Engineer: An arginine stands on a helix of the target, a REP-associated tyrosine transposase from Methylococcaceae, next to a patch of hydrophobic side chains. The binder is an antibody Fv.

The target sequence is: MTEYRQFYLPKAMWFFTVNLADRKNNHLLIDKIDVLRDAFRYVKQRKPFHIDAIVIMPDHLHAIWTLPSDDGDYSVRWNMLKGRFSRAI

The starting design is: VH: EVQLLESGGGLVQPGGSLRLSCAASGFTLDEYGMAWVRQAPGKGLEWVSLLGEDSDRTYYADSVKGRFTISRDNSKNTLFLQMNRLRVEDTAVYFCVRSDVFLGHAFDLWGRGTLVTVSS VL: DIQMTQSPSTLSASVGDRVTMTCRASQTVSIFLAWYQQKPGKAPKLLIYQAYILQSGIPSRFSGSGSGTEFTLTISSLQPDDVATYYCQQAYSGYTFGLGTKVEIK

Structure prediction before any mutation:
Amino acid sequence: MTEYRQFYLPKAMWFFTVNLADRKNNHLLIDKIDVLRDAFRYVKQRKPFHIDAIVIMPDHLHAIWTLPSDDGDYSVRWNMLKGRFSRAI
Amino acid sequence: EVQLLESGGGLVQPGGSLRLSCAASGFTLDEYGMAWVRQAPGKGLEWVSLLGEDSDRTYYADSVKGRFTISRDNSKNTLFLQMNRLRVEDTAVYFCVRSDVFLGHAFDLWGRGTLVTVSS
Amino acid sequence: DIQMTQSPSTLSASVGDRVTMTCRASQTVSIFLAWYQQKPGKAPKLLIYQAYILQSGIPSRFSGSGSGTEFTLTISSLQPDDVATYYCQQAYSGYTFGLGTKVEIK
């Protein structure tokens, strides 16, 4: 009984879908993929996390992250990422 | 200038060993998946091995599992393929390739290849 | 293992023709499908990734389509520089290449 609870210890794994505000004919993520890659690197260096999966589409992305158990703030990471990306484009 | 340069190919007898090297320049190779792809003379492409980004996870094609070892030295920005117990069917040009998770794991950067010939 | 079947094995067409080749996966690979061009004596070059996204620096006459198990590479107007062998590759589960389609000018 208690053993299966140990197998279900919370994983800090999160699924995200992130859309661009202007979706019509927007290829921004592909056009600026190098800027996007740099933004991810910037955030990972300062607030580590693991990218388990990512798919970059022209106007949105999907991602699965594993966050550290002692620092699971995905909102801060997305704010840093969006800010870095927006200032670089 | 972003590039990959393989070395260490040559002629070796069956049962022998070789170590291939791949020097990366213009980028830090531990931020990408890195792989080896081979092409036998006059044949198609065959994936051999992958070293995952952000981790020490390694993956091997069934045809080389247990005989080949992929590794890297981050201080030298260099990828390696240790090939043991070589067979005639391992004869191929071996390409070092970069895998980019942002491009759906596609191989967006290829070296020019190094020839490995396994023959008596 | 996911098997990748390319057809045709060889394709002959005239300069200016619309050329289409196909790649079929033995099970779904979603959109994790790439296309490569290889000329004799050279390394392959990435053309298309994620089934339909054109790699930077590749001419717009190349396009890709499909998802799941059926994929198509199209050259809208064949040029002499396009004579090559084209490989598809799935990256959904491991990595598997097709056997290639050789494109020739007749």
């Amino acid at each position: 009984m208690t053993e299966y609870r140990q197998f279900y210890l919370p994983k800090a794994m999160w699924f995200f879908t992130v859309n661009l505000a202007d979706r019509k004919n927007n290829h921004l993520l592909i056009d600026k993929i190098d800027v996007l890659r740099d933004a991810f690197r910037y955030v990972k260096q300062r607030k580590p996390f693991h990218i388990d999966a990512i798919v970059i589409m022209p106007d949105h992305l999907h991602a699965i992250w594993t966050l550290p158990s002692d620092d699971g703030d995905y909102s801060v990471r997305w704010n840093m990422l969006k800010g870095r990306f927006s200032r670089a484009i | 200038e972003v590039q990959l340069l393989e070395s260490g190919g040559g002629l070796v007898q069956p049962g022998g060993s070789l170590r291939l090297s791949c020097a990366a320049s213009g980028f830090t190779l531990d931020e990408y998946g890195m792989a080896w792809v081979r092409q036998a003379p006059g044949k198609g492409l065959e994936w051999v091995s992958l070293l995952g980004e952000d981790s020490d996870r390694t993956y091997y094609a069934d045809s080389v599992k247990g005989r080949f070892t992929i590794s890297r030295d981050n201080s030298k920005n260099t990828l390696f393929l240790q090939m043991n117990r070589l067979r005639v069917e391992d004869t191929a040009v071996y390409f070092c390739v970069r895998s980019d998770v942002f491009l759906g794991h596609a191989f967006d950067l290829w070296g020019r290849g190094t020839l490995v010939t396994v023959s008596s | 293992d996911i098997q990748m079947t390319q057809s045709p094995s060889t394709l002959s067409a005239s300069v200016g023709d619309r050329v289409t080749m196909t790649c079929r996966a033995s099970q779904t690979v979603s959109i994790f499908l790439a296309w490569y061009q290889q000329k004799p004596g050279k390394a392959p070059k990435l053309l298309i990734y994620q089934a339909y996204i054109l790699q930077s620096g590749i001419p717009s006459r190349f396009s890709g389509s499909g998802s799941g198990t059926e994929f198509t590479l199209t050259i809208s107007s064949l040029q002499p520089d396009d004579v090559a062998t084209y490989y598809c590759q799935q990256a959904y589960s491991g990595y598997t290449f097709g056997l290639g389609t050789k494109v020739e000018i007749k």

How do the two meet?

Analyst: Every structure here is a model, and whether binding rises or falls is a computed prediction that no measurement has confirmed. H: and L: mark the binder's heavy and light chains, unprefixed residues are the target's, and numbering runs sequentially along each chain.

The arginine is R37. It forms a salt bridge with H:D100 and rests against H:Y32. Also in CDR-H3, H:F102 lies among I33, R37, F40, I54 and I56, and H:V101 touches I54. H:D54 pairs with K44, while the light chain covers I30 and the strand from V55 to M57.

Engineer: The first candidate combines H:D100N and L:F32Y. How does it fare?

Analyst: It is predicted to bind far more weakly than the start, which remains the current lead. The model finds no reliable placement for it. One mutation removes the charge that pairs with R37, and the other adds a hydroxyl to the ring lying against V55. Either could be responsible.

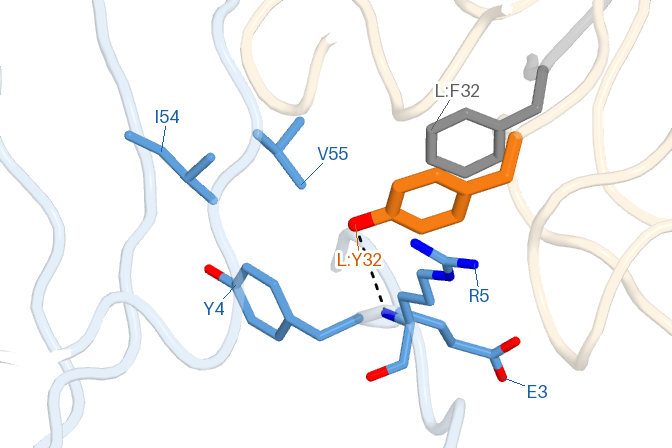
L:F32Y is shown near E3, Y4, R5, I54 and V55, with the old side chain gray, the new one orange and target residues blue. Here and below, any dashes link polar atoms that lie close in one sampled model; only those that persist from model to model count as bonds in the text.

Engineer: What about H:L103T?

Analyst: It is inferior by the score. Leucine and threonine both only graze I33, but the binder shifts. H:E31 gains contact with R41 and H:F102 with L36, while L:I31 leaves M57. A short side chain branched close to the backbone may support this loop less well.

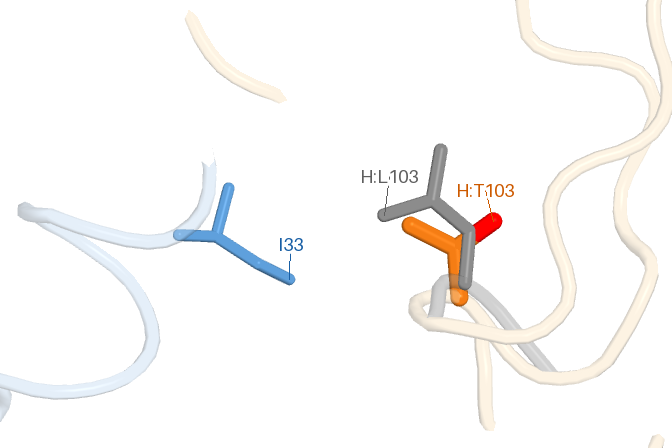
H:L103T is shown beside target I33.

Engineer: And H:F102D, one position earlier?

Analyst: That is predicted to be very harmful, and no dependable pose emerges. The phenylalanine fills a largely hydrophobic hollow between helix and strand. Aspartate probably leaves much of it empty and puts a charge where water is scarce, even with R37 nearby.

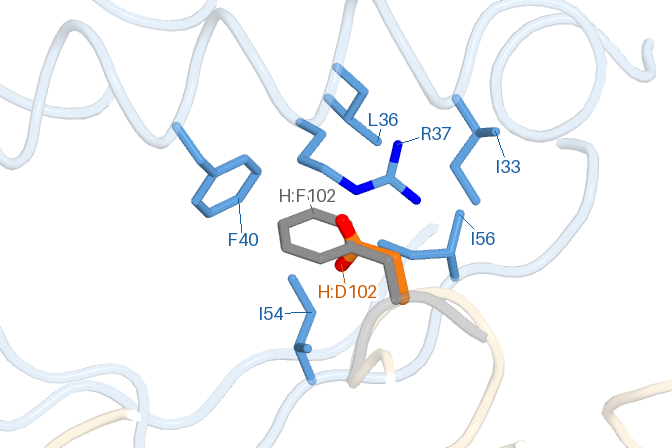
H:F102D is laid onto the earlier design's pose, among I33, L36, R37, F40, I54 and I56.

Engineer: What does H:S99D do?

Analyst: It is predicted to be harmless, with about the same result as the start, and is not kept. Neither serine nor aspartate makes lasting contact with the target, so the added charge has no partner there. Elsewhere, H:E31 settles against R41.

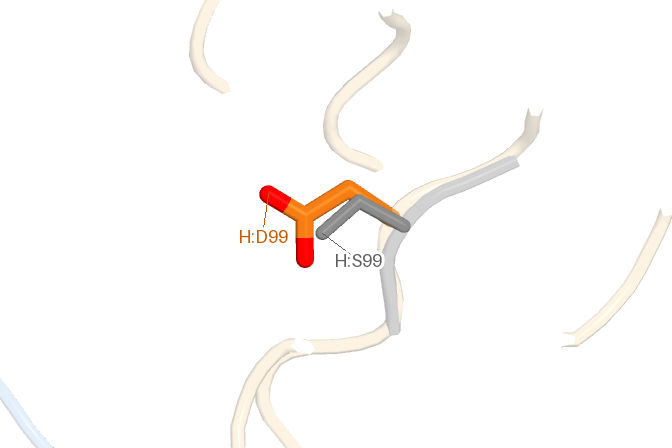
H:S99D is shown with no target residue close enough to draw.

Engineer: Suppose H:E31D comes together with H:D100N.

Analyst: The candidate is expected to bind about as well as the start, which stays in place. H:E31 only brushes R41, whereas H:D31 packs against it, forms a salt bridge with it and makes a backbone hydrogen bond to R37. H:N100 holds R37 by a hydrogen bond in place of the salt bridge, and H:E53 takes up the charge pairing.

So asparagine can be tolerated at H:100. These new contacts may compensate for it, or L:F32Y may have been the trouble in the earlier pair.

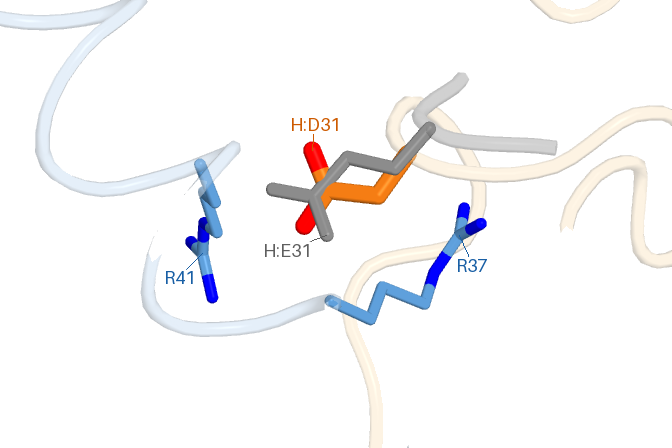
H:E31D is shown with target R37 and R41.

Engineer: How do H:L29F and H:D54L do as a pair?

Analyst: They are predicted to bind better, and both enter the current lead. In CDR-H2, H:D54 gives up its salt bridge with K44. The leucine instead lies against I51 and makes a backbone hydrogen bond to the target histidine H50. H:E31 also gains R41, and H:F102 gains L36.

Hydrophobic contact with the strand may be worth more than an exposed ion pair. H:29 has no stable target contact in either form, but it could shape CDR-H1, so the credit cannot be divided.

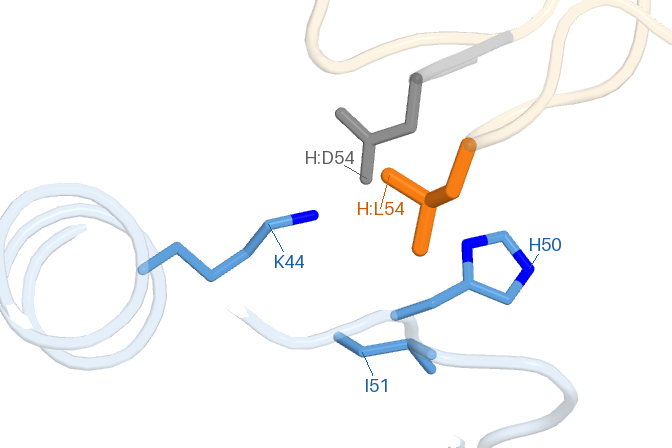
H:D54L is shown with target K44, H50 and I51.

Engineer: On that background, what happens with H:D100E?

Analyst: It is expected to be a much weaker binder, and the model cannot place it with confidence. Glutamate keeps the charge that pairs with R37 but adds one methylene. Since the aspartate-sized asparagine can be tolerated, reach and shape seem to matter here, beyond charge alone.

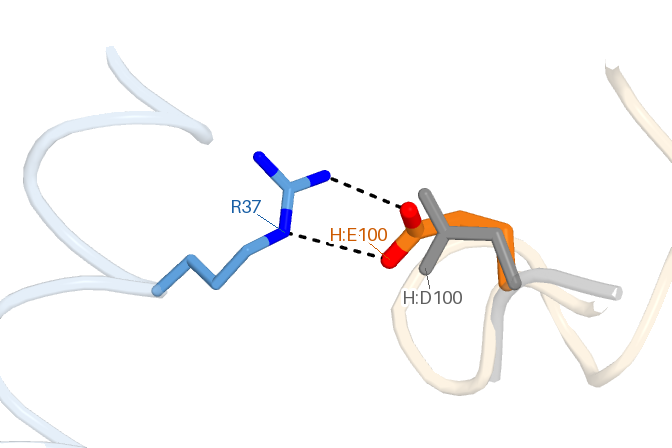
H:D100E is shown beside target R37.

Engineer: Take H:F102Y with L:Y49G.

Analyst: That candidate is predicted to bind worse than the current lead. The tyrosine at H:102 keeps R37, F40, I54 and I56 and adds I51, but loses I33 and L36. Glycine at the framework position L:49 removes a ring that lightly touches I30 and I33.

The pose moves, taking H:Y32 off R37, despite new contacts from H:V101 to I51 and from L:Y52 to the I56 backbone. Both mutations reduce contact around I33, and either might loosen the hold on the helix.

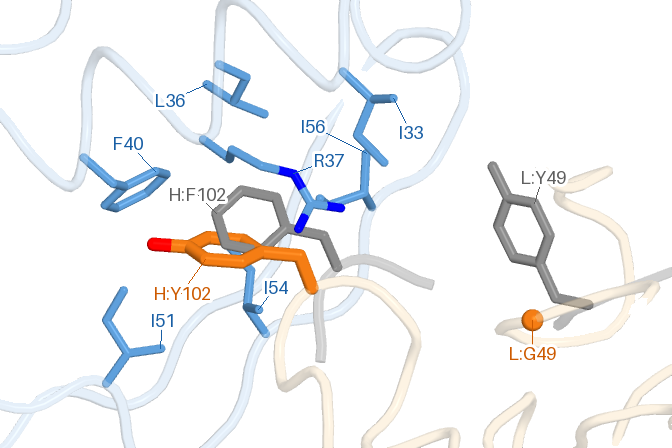
H:F102Y and L:Y49G are shown with I33, L36, R37, F40, I51, I54 and I56.

Engineer: What is the prediction for H:T28I plus H:D100T?

Analyst: The pair is far inferior by the score and has no trustworthy pose. H:T28 only skims R41, while H:D100 supplies a salt bridge to R37. I suspect the neutral, branched threonine at H:100, given that position's sensitivity to shape, though H:T28I is not cleared.

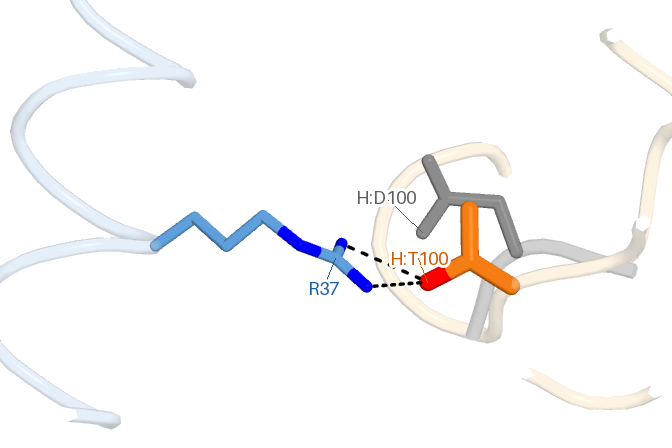
H:D100T is shown beside target R37.

Engineer: And H:L103R on its own?

Analyst: It is predicted to bind more tightly and joins the current lead. Where leucine hardly reaches I33, arginine packs against it, presumably through its long aliphatic stem. Its positive charge sits close to R37, which would normally be unfavorable. A flexible side chain may gain the packing while keeping that cost small.

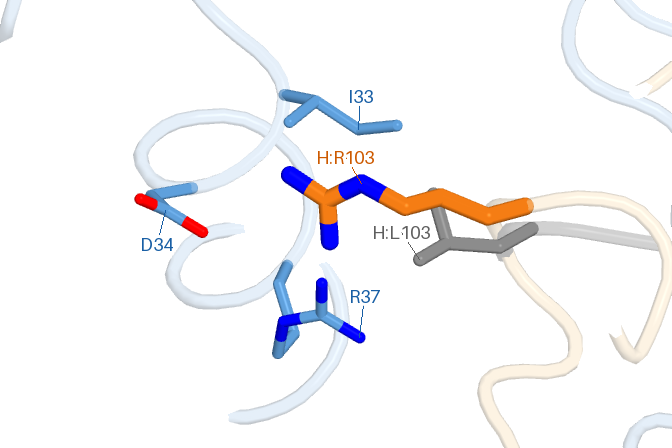
H:L103R is shown with target I33, D34 and R37.

Engineer: In CDR-L1, what comes of L:I31M with L:F32V?

Analyst: Binding is predicted to be much worse, with no convincing placement on the target. In the current lead, L:I31 rests on M57 and L:F32 on V55. Both replacements are hydrophobic, but methionine is more flexible and valine much smaller than the ring. This strand probably needs a matching shape, although the two effects cannot be separated.

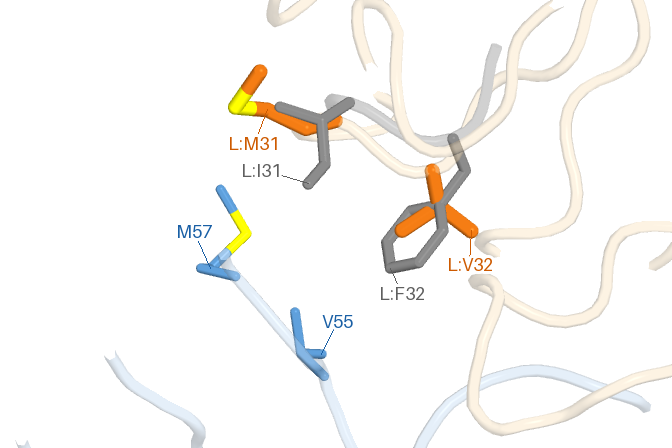
L:I31M and L:F32V are shown with target V55 and M57.

Engineer: How does H:R103Y compare?

Analyst: It is expected to be a far weaker binder, and its pose is unresolved. Tyrosine removes the like charge near R37, but also replaces the flexible stem on I33 with a broad, rigid ring. Taken with threonine, this suggests that H:103 prefers a long, pliable side chain.

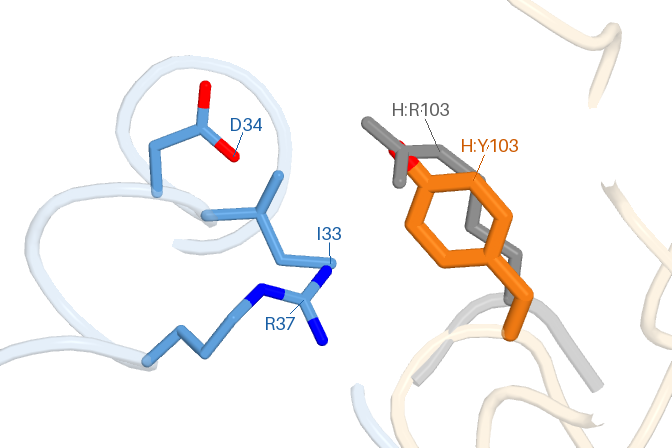
H:R103Y is shown with target I33, D34 and R37.

Engineer: What about H:V101L together with L:A91N?

Analyst: This candidate is superior by the score and becomes the current lead, carrying both mutations. Valine touches only I54, whereas leucine spans I51 and I54. Meanwhile H:L54 loses its own contact with I51. Longer reach across the strand is a plausible explanation. L:91 makes no persistent target contact before or after, but an indirect contribution remains possible.

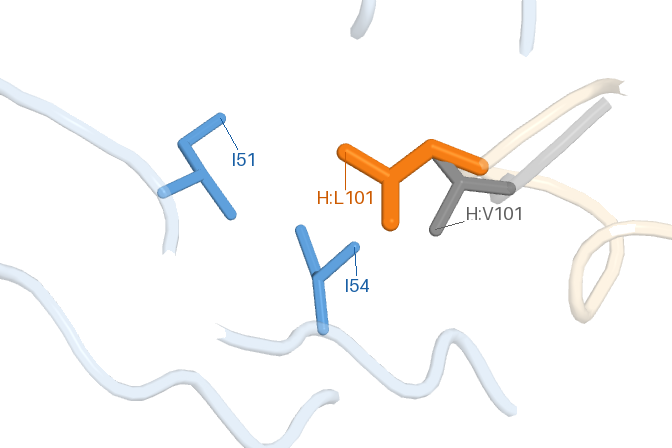
H:V101L is shown with target I51 and I54.

Engineer: Now consider H:R103Y with L:I53V.

Analyst: The combination is predicted to bind far more weakly. The tyrosine still lies on I33, but the shorter valine no longer reaches I30. H:Y32 loses a hydrogen bond to R37, H:F102 loses I54, and L:I31 loses M57. H:R103Y alone is already very damaging in the previous lead, so the share due to L:I53V is unclear.

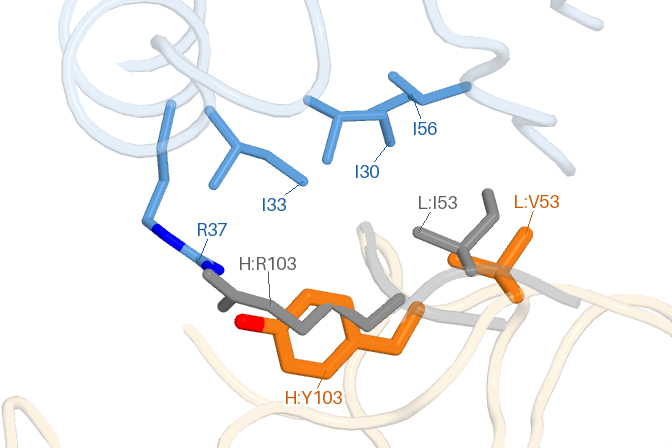
H:R103Y and L:I53V are shown with I30, I33, R37 and I56.

Engineer: In CDR-L2, how do L:Q50R and L:I53Y fare?

Analyst: Together they are predicted to be harmful. Arginine preserves the glutamine's hydrogen bond to the I56 backbone, and tyrosine keeps I30 while adding P58. H:R103 also gains a salt bridge with D34. However, L:I31 and L:Y52 both leave M57, and L:F32 leaves V55. The bulkier pair may push the light chain off the strand, costing more than the new contacts return.

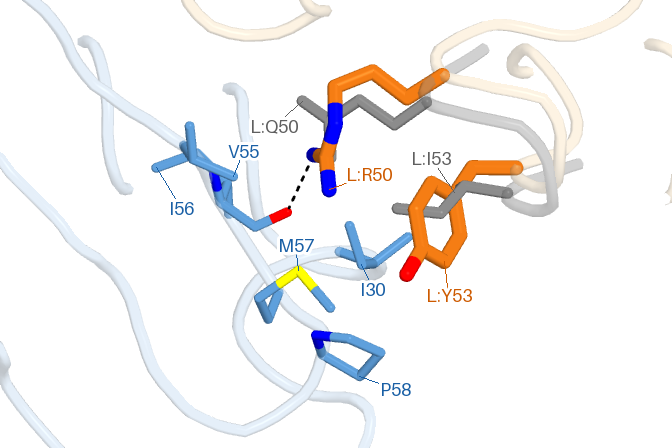
L:I53Y and L:Q50R are shown with I30, V55, I56, M57 and P58.

Engineer: And H:F29L with H:L101I?

Analyst: It is inferior by the score, so the current lead stands. Isoleucine branches closer to the backbone and, like valine, touches I54 without reaching I51. H:29 stays away from the target on returning to leucine. H:Y32 loses its hydrogen bond to R37, though H:E31 gains a backbone one, and H:R103 trades proximity to R37 for a salt bridge with D34. The result fits a preference for leucine at H:101, but the reversal at H:29 could matter too.

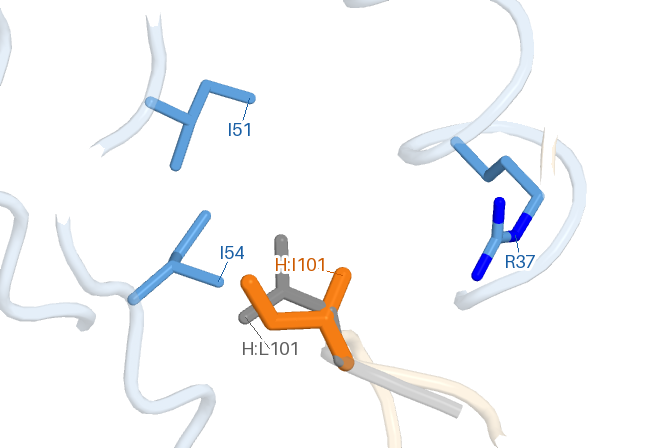
H:L101I is shown with target R37, I51 and I54.

Engineer: Which design is best overall?

Analyst: The one carrying H:L29F, H:D54L, H:V101L, H:L103R and L:A91N. It is predicted to bind far better than the start, and its interface is modelled with confidence.

Its sequence is: VH: EVQLLESGGGLVQPGGSLRLSCAASGFTFDEYGMAWVRQAPGKGLEWVSLLGELSDRTYYADSVKGRFTISRDNSKNTLFLQMNRLRVEDTAVYFCVRSDLFRGHAFDLWGRGTLVTVSS VL: DIQMTQSPSTLSASVGDRVTMTCRASQTVSIFLAWYQQKPGKAPKLLIYQAYILQSGIPSRFSGSGSGTEFTLTISSLQPDDVATYYCQQNYSGYTFGLGTKVEIK

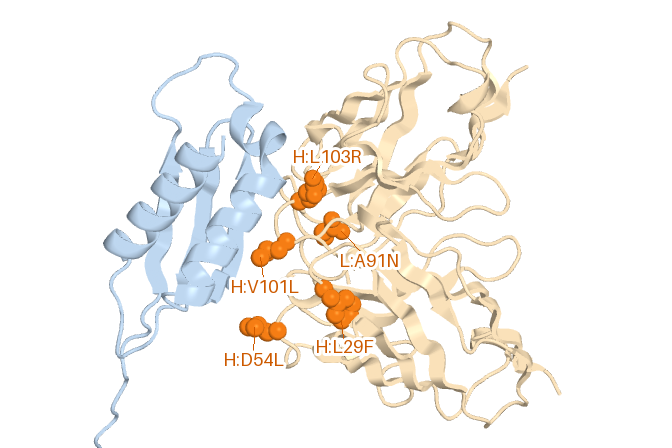
The whole final complex is shown with the target pale blue, the binder pale orange and side chains that differ from the start as orange spheres.

Engineer: What does this target want from a binder?

Analyst: The predictions favor a CDR-H3 that serves both R37 and the hydrophobic patch beside it. That means phenylalanine at H:102 in the hollow, a short aspartate at H:100 facing R37, leucine at H:101 across I51 and I54, and a long, flexible arginine at H:103 along I33. Around them, H:Y32 and H:E31 attend to R37 and R41, and H:L54 rests on H50, with no need for the K44 salt bridge.

On the light chain, they favor keeping hydrophobic L:I31, L:F32 and L:Y52 on V55 and M57, L:I53 on I30, and the hydrogen bond from L:Q50 to the I56 backbone.

They argue against aspartate at H:102, glutamate at H:100, and threonine or tyrosine at H:103. From paired mutations, they also caution against threonine at H:100, tyrosine at H:102, and resizing the light-chain contacts. A new salt bridge does not appear to repay lost packing along the strand.